User: What surface of the target does this nanobody cover?

Reply: It covers a helix, a neighboring strand and the adjoining loops of a YhbY family RNA-binding protein from a Spirochaetota bacterium. The structures and outcomes here all come from a model, so experiments might show something different.

User: These are the sequences, each numbered sequentially along its chain, with no antibody numbering scheme.

Target: MNSIPRKKIKYLKACAHGMKPVVLIGKNGLSQAVLNAIDEVLLSHELIKIKFIDCKEERRELAQQIVEKTGSSLVTMIGNVLIIYRQHPEAEKRQYELAAM

Starting nanobody: QVKLQQSGGGLVQPGGSLRLSCAASESVSSLDRMGWYRQAPGNQRELVATIRSGDRTKYADSVKGRFTISRDNAKNTVYLQMNNLEPGDTAVYYCNLLRWDERSIIGDYWGQGTQVTVSS

Computed backbone of the complex, before any changes:
């Protein structure tokens, strides 16, 4: 079970409010190159928005693949926007204080 | 559509060197990400190295210190210098271009692949 506790999800949703999507994904789907790009963005920002464009029917499967293949956690999916979180492995570089919630 | 033309593979002995090249048929923006991936038989395609604006590079742990990625935007070309090759580097190497328009990946292009074989 890779779900984030509800209190922490609420905190992360609030942090993501107003963020712009950092990756836009179209109907061509996911390649290893796209997944690696997402991995780099997660490492840099931990909490990101991904927007799906013109792939309405596929977006749930694509979101699941992204979460699984990047080892991230689902925060939420609102319409065509996916919000995911992956904690930086080095504690000193972490940008979100989830342990004190 | 962007075509990626690869060259430079071949057979080499352990400890040897090879240089791979990949030329794009269209101009490559400094925002575009270019990279090299490889696939050995029975395995999934895996990252080797990527390069983007500001000479920002990333390497797989297995090739750090041995491989160097570089790009020449004027020639729309990315290179992979492979030194101290090992049998585990044997694979088909694929060039990739992720084309960006602001925040969108608008293109995901792959070269035809080139065989690199490291064998005594």

How is the nanobody held at the start?

Reply: Its CDR3 loop meets the target's strand through a backbone hydrogen bond from Ile105 to Leu24. Also in CDR3, Leu98 rests on the target's Ala33 and Asp108 hydrogen-bonds to its Ser31. Framework residues Tyr37 and Trp110 lie against the helix, while Arg33 in CDR1 and Arg52 in CDR2 form salt bridges with the target's Glu40. This design is the first reference, and any variant that beats the reference replaces it.

User: What happens with arginine in place of Ile105?

Reply: The variant underperforms in silico and is not kept. Isoleucine bonds to the target's Leu24 through its backbone, but with arginine the model cannot place the nanobody reliably. A long, charged side chain may be a poor match for the nonpolar residues nearby.

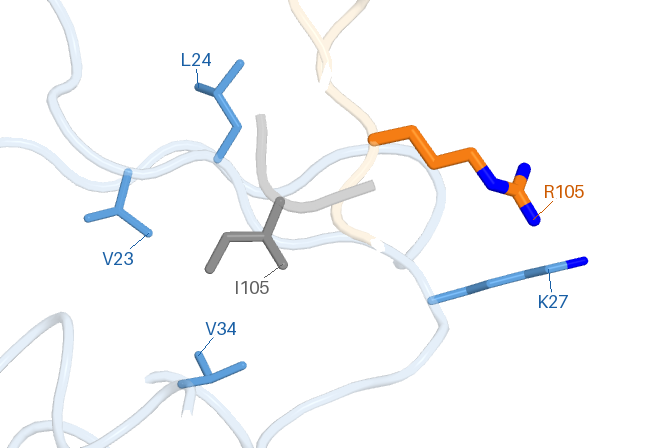
Arginine (orange) in place of Ile105 (gray), laid onto the reference pose near the target's Val23, Leu24, Lys27 and Val34 (blue). Here and below, any dashes link polar atoms that lie close in one sampled model; a bond that most other predictions lack is treated as absent in the text.

User: And leucine in place of Ile105?

Reply: The modelled interaction gets stronger, making this the reference. Leu105 keeps the backbone bond to the target's Leu24, adds one to Val22, and packs against Val23 and Val34. The binder's Ser104 also settles against Val22. Leucine branches farther from the backbone than isoleucine, which may let it reach between strand and helix while the backbones pair.

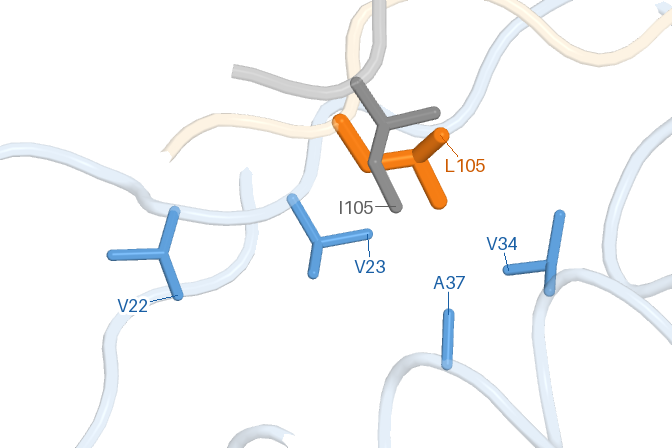
Leucine in place of Ile105, with the earlier binder laid onto the new pose, near the target's Val22, Val23, Val34 and Ala37.

User: How about isoleucine in place of Leu98, glycine in place of Ser104 and tyrosine in place of Leu105, all together?

Reply: That combination ranks far lower and is dropped. In the reference, Leu98 touches the target's Ala33, Ser104 hydrogen-bonds to its Pro21 backbone, and Leu105 ties strand to helix. The variant has no dependable pose. Glycine could loosen the loop and tyrosine could crowd it, but the blame cannot be assigned to one mutation.

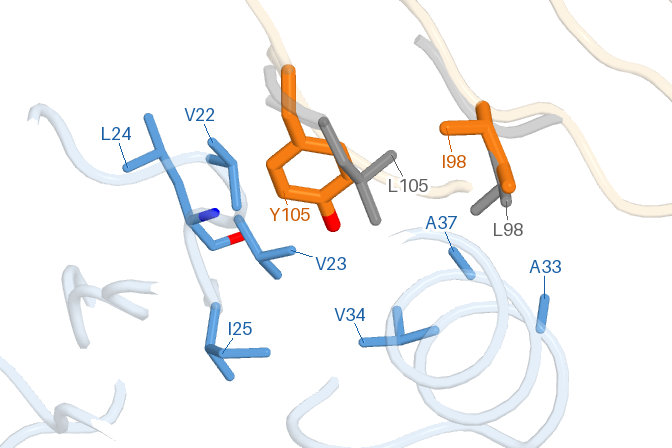
Tyrosine in place of Leu105 and isoleucine in place of Leu98, laid onto the reference pose near the target's Val22, Val23, Ala33 and Val34.

User: What does isoleucine in place of Leu98 do alone?

Reply: It is computed to be unfavorable, so leucine stays. Both side chains pack on the target's Ala33. The binder's Arg33 gains a hydrogen bond to that alanine's backbone, while Leu105 loses touch with the target's Val34. The altered branching may shift CDR3 a little.

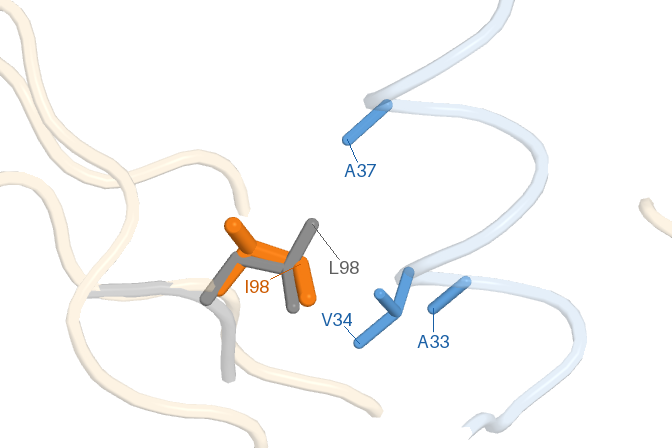
Isoleucine in place of Leu98, beside the target's Ala33, Val34 and Ala37.

User: What about serine in place of Asp108?

Reply: By the model, this variant is much less likely to bind. Asp108 hydrogen-bonds to the target's Ser31, makes a backbone bond to Asn28 and rests against Val34. With serine, no reliable pose emerges. A shorter, uncharged side chain may be unable to anchor this end of CDR3.

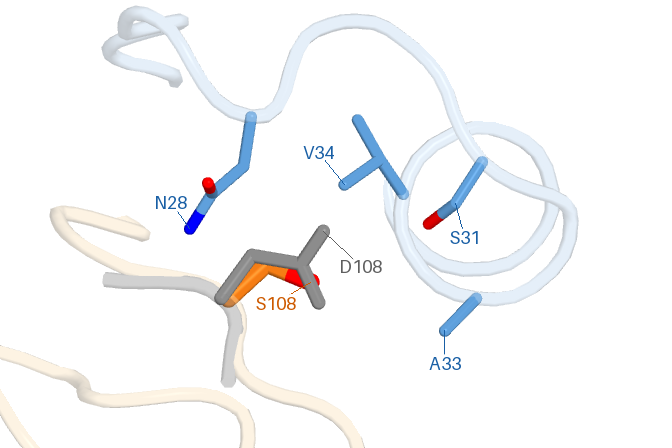
Serine in place of Asp108, near the target's Asn28, Ser31, Ala33 and Val34.

User: And arginine in place of Leu98?

Reply: The modelled interaction gets much weaker. Leucine covers the methyl group of the target's Ala33, whereas arginine leaves the docking uncertain. It probably brings too much length and charge to a close, nonpolar contact.

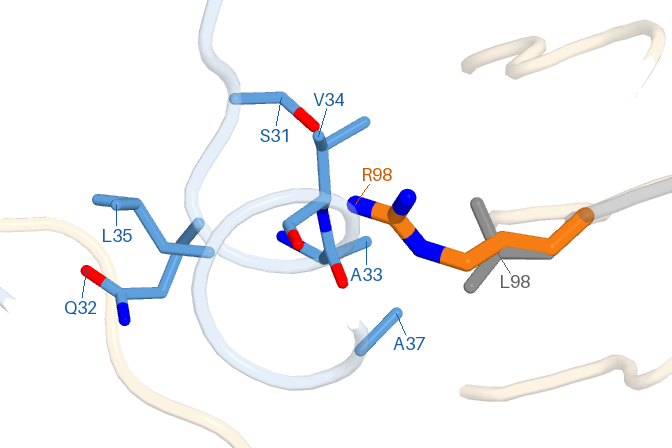
Arginine in place of Leu98, laid onto the reference pose near the target's Gln32, Ala33, Val34 and Ala37.

User: How does threonine in place of Asp108 fare?

Reply: It underperforms by a wide margin in silico, so aspartate remains. Aspartate's contacts with the target's Asn28, Ser31 and Val34 again give way to an unresolved pose. Serine and threonine both offer a hydroxyl, which suggests that the carboxylate's charge or geometry matters beyond simple polarity.

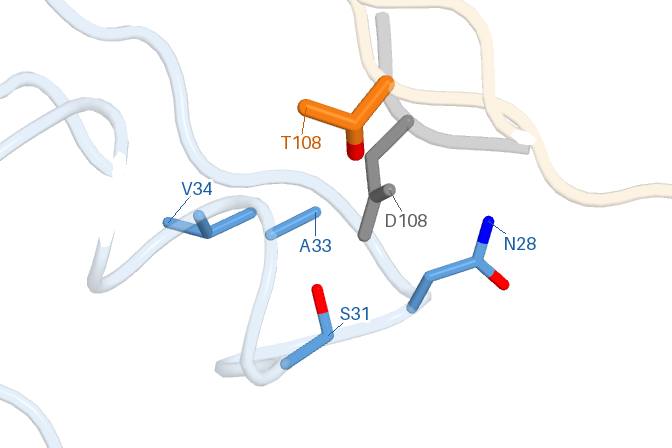
Threonine in place of Asp108, near the target's Asn28, Ser31, Ala33 and Val34.

User: What comes of threonine in place of Arg52, methionine in place of Ser104 and threonine in place of Ile106?

Reply: The variant ranks higher, and all three mutations carry forward. Arg52 has already lost its lasting contact with the target, and threonine makes none either. Met104 gives up serine's hydrogen bond to the target's Pro21 but lies across Pro21, Val22 and Leu24. Thr106 packs on Leu24, as isoleucine does. Flexible, nonpolar methionine plausibly suits that hydrophobic patch, though its contribution is not isolated.

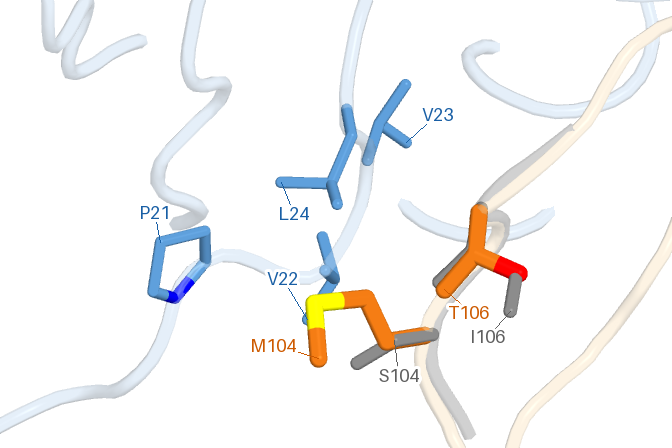
Methionine in place of Ser104 and threonine in place of Ile106, along the target's Pro21, Val22, Val23 and Leu24.

User: On this reference, what does isoleucine in place of Leu98 do?

Reply: Here it is computed to be strongly unfavorable and is discarded. Leucine still sits on the target's Ala33, but the isoleucine variant finds no convincing placement. The contacts do not explain why the penalty is larger than before.

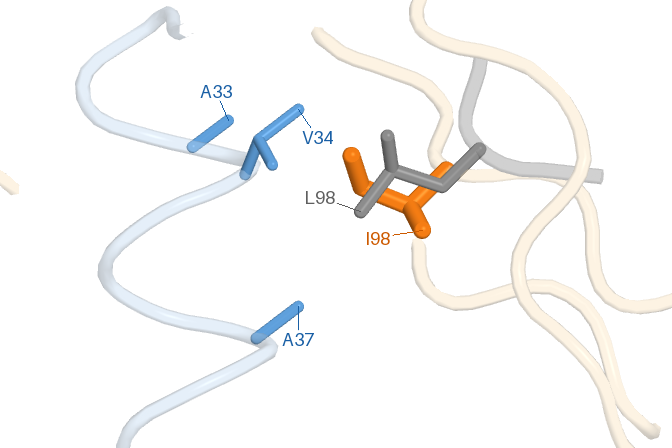
Isoleucine in place of Leu98, near the target's Ala33, Val34 and Ala37.

User: What about phenylalanine in place of Leu105?

Reply: The variant ranks far below the reference. Phe105 preserves the backbone bonds to the target's Val22 and Leu24, but it packs on Ala37 and loses Val23 and Val34. The ring seems unable to fit where leucine does, so backbone pairing alone appears insufficient.

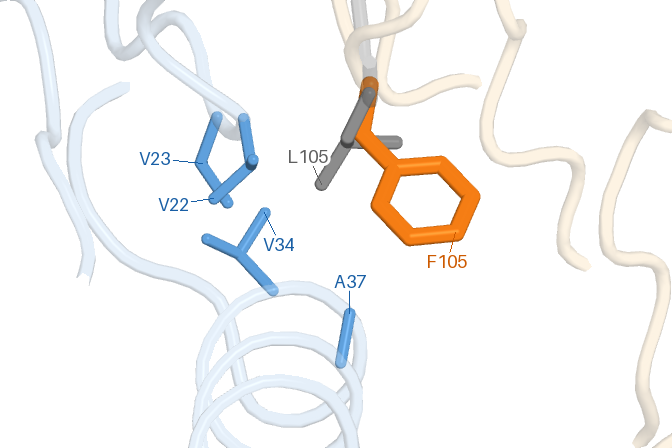
Phenylalanine in place of Leu105, among the target's Val22, Val23, Val34 and Ala37.

User: Suppose there is tryptophan in place of Asn96, isoleucine in place of Leu98 and tyrosine in place of Asp108?

Reply: That nanobody is far less likely to bind, by the model. In the reference, Asn96 only grazes the target's Ala33, Leu98 rests on it, and Asp108 engages Asn28, Ser31 and Val34. The variant cannot be docked with confidence. Two large rings may crowd the helix, but the isoleucine is already costly alone on this reference.

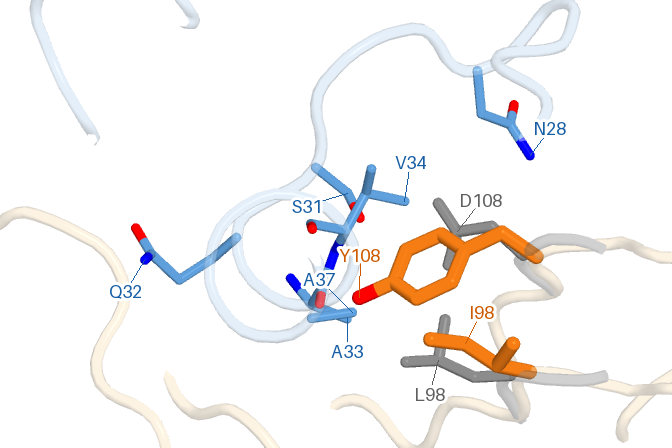
Tyrosine in place of Asp108 and isoleucine in place of Leu98, laid onto the reference pose near the target's Asn28, Ser31, Ala33 and Val34.

User: And proline in place of Arg103?

Reply: The modelled interaction weakens sharply, and arginine is retained. Arg103 merely brushes the target's Val22, yet proline leaves no trustworthy pose. Proline restricts the backbone and lacks an amide hydrogen, so it may distort CDR3 just before the stretch that pairs with the target's strand.

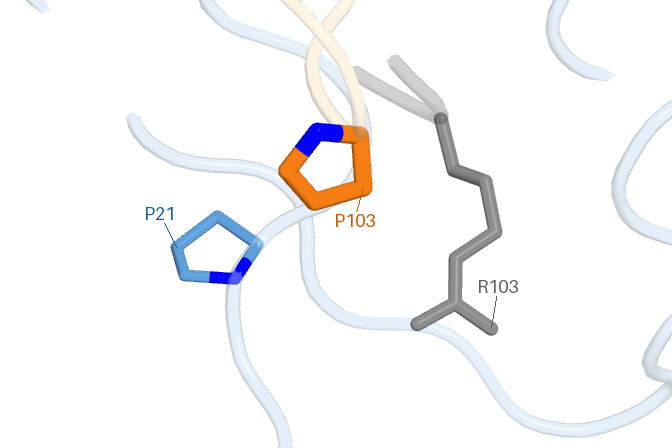
Proline in place of Arg103, near the target's Pro21.

User: What about phenylalanine in place of Leu98, tyrosine in place of Met104 and lysine in place of Thr106?

Reply: Together they underperform badly in silico. The original residues cover the target's Ala33, Pro21, Val22 and Leu24, while the variant has no settled position. Added bulk or charge could disturb that packing, but the mutations' effects cannot be separated.

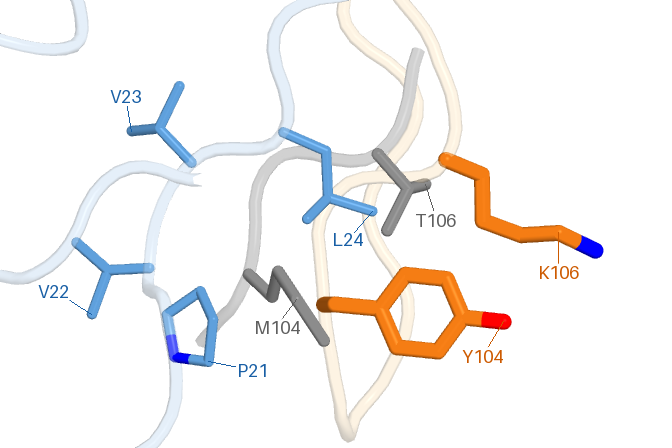
Tyrosine in place of Met104 and lysine in place of Thr106, laid onto the reference pose along the target's Pro21, Val22, Val23 and Leu24.

User: How does glutamate in place of Asp101 do?

Reply: It is computed to be favorable, and this variant becomes the reference. The mutation lengthens a CDR3 side chain while keeping its charge. Neither residue holds a lasting contact with the target, so the contacts leave the gain unexplained.

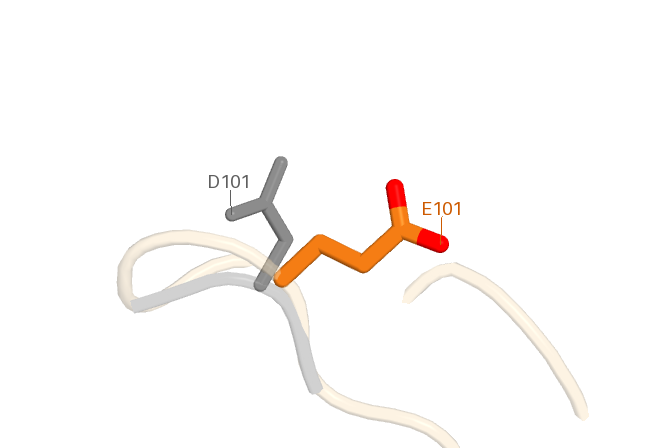
Glutamate in place of Asp101, with no target residue close enough to be drawn.

User: With Glu101 present, what about isoleucine in place of Leu98?

Reply: It ranks about level with the reference, which stays unchanged. Isoleucine packs on the target's Ala33 as leucine does, and the binder's Leu105 again loses Val34. That loss comes without a clear penalty here, so it cannot fully explain the earlier setback. This mutation's effect seems to depend on the surrounding sequence.

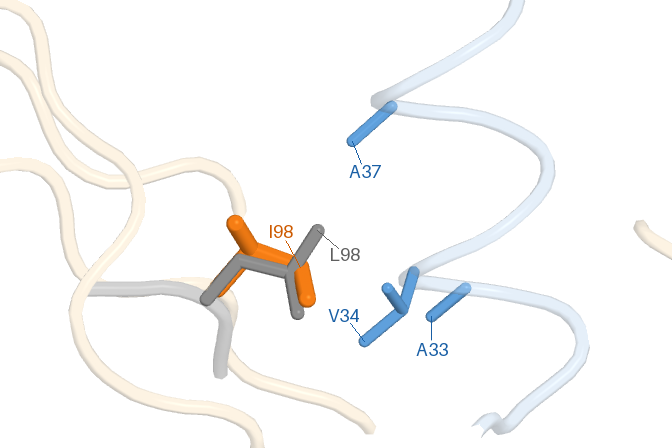
Isoleucine in place of Leu98, next to the target's Ala33, Val34 and Ala37.

User: And threonine in place of the binder's Arg33?

Reply: The variant outperforms the reference in silico and replaces it. Arginine's salt bridge with the target's Glu40 disappears, and threonine makes no persistent contact. However, the binder's Trp100 now packs on the target's Ala37. The smaller CDR1 residue may give that ring room to reach the helix.

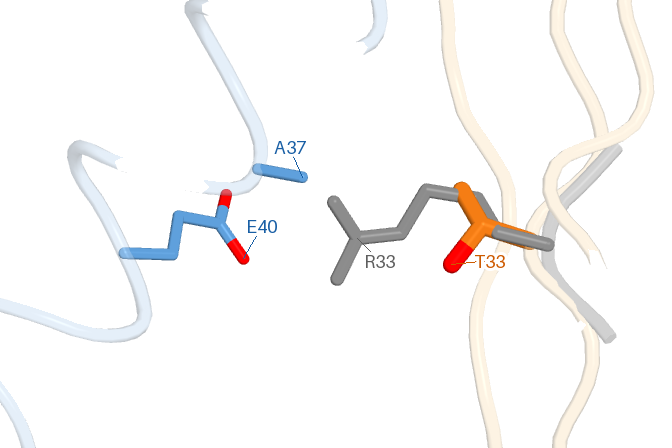
Threonine in place of the binder's Arg33, near the target's Ala37 and Glu40.

User: Which design comes out best overall?

Reply: That latest variant, which ranks far above the start and has a confidently predicted interface. It carries Thr33, Thr52, Glu101, Met104, Leu105 and Thr106.

Final nanobody: QVKLQQSGGGLVQPGGSLRLSCAASESVSSLDTMGWYRQAPGNQRELVATITSGDRTKYADSVKGRFTISRDNAKNTVYLQMNNLEPGDTAVYYCNLLRWEERMLTGDYWGQGTQVTVSS

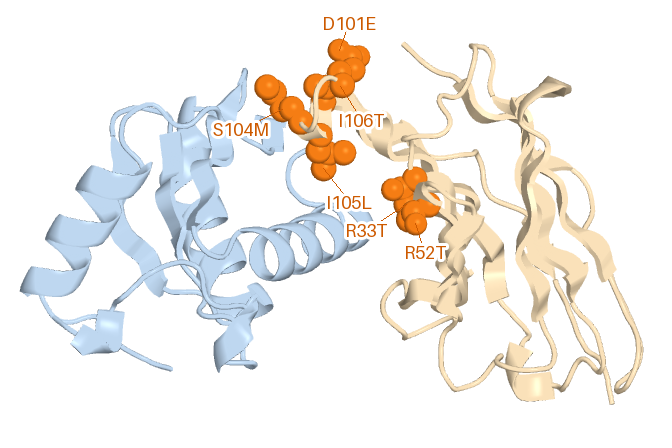
The final complex, with the target pale blue, the binder pale orange and the side chains that differ from the start as orange spheres.

User: So what does this target want from a binder?

Reply: The predictions favor a CDR3 that pairs its backbone with the target's Val22 and Leu24, with leucine at binder position 105 reaching Val23 and Val34. Beside it, Met104 and Thr106 cover the nonpolar patch around the target's Leu24, though their support comes from a combined change.

At the helix, they favor leucine at binder position 98 on the target's Ala33, and aspartate at 108 bonding to Ser31. The binder's Trp100 covers Ala37, framework Trp110 lies on Ser31 and Ala33, and framework Tyr37 packs on Gln32 and Ala33 while hydrogen-bonding to Asn36. The target's Glu40 pairs with Lys58 in CDR2, and the best design does without the arginines at binder positions 33 and 52.

The predictions argue against arginine at binder positions 98 and 105, phenylalanine at 105, serine or threonine at 108, and proline at 103. Isoleucine at 98 is at best neutral.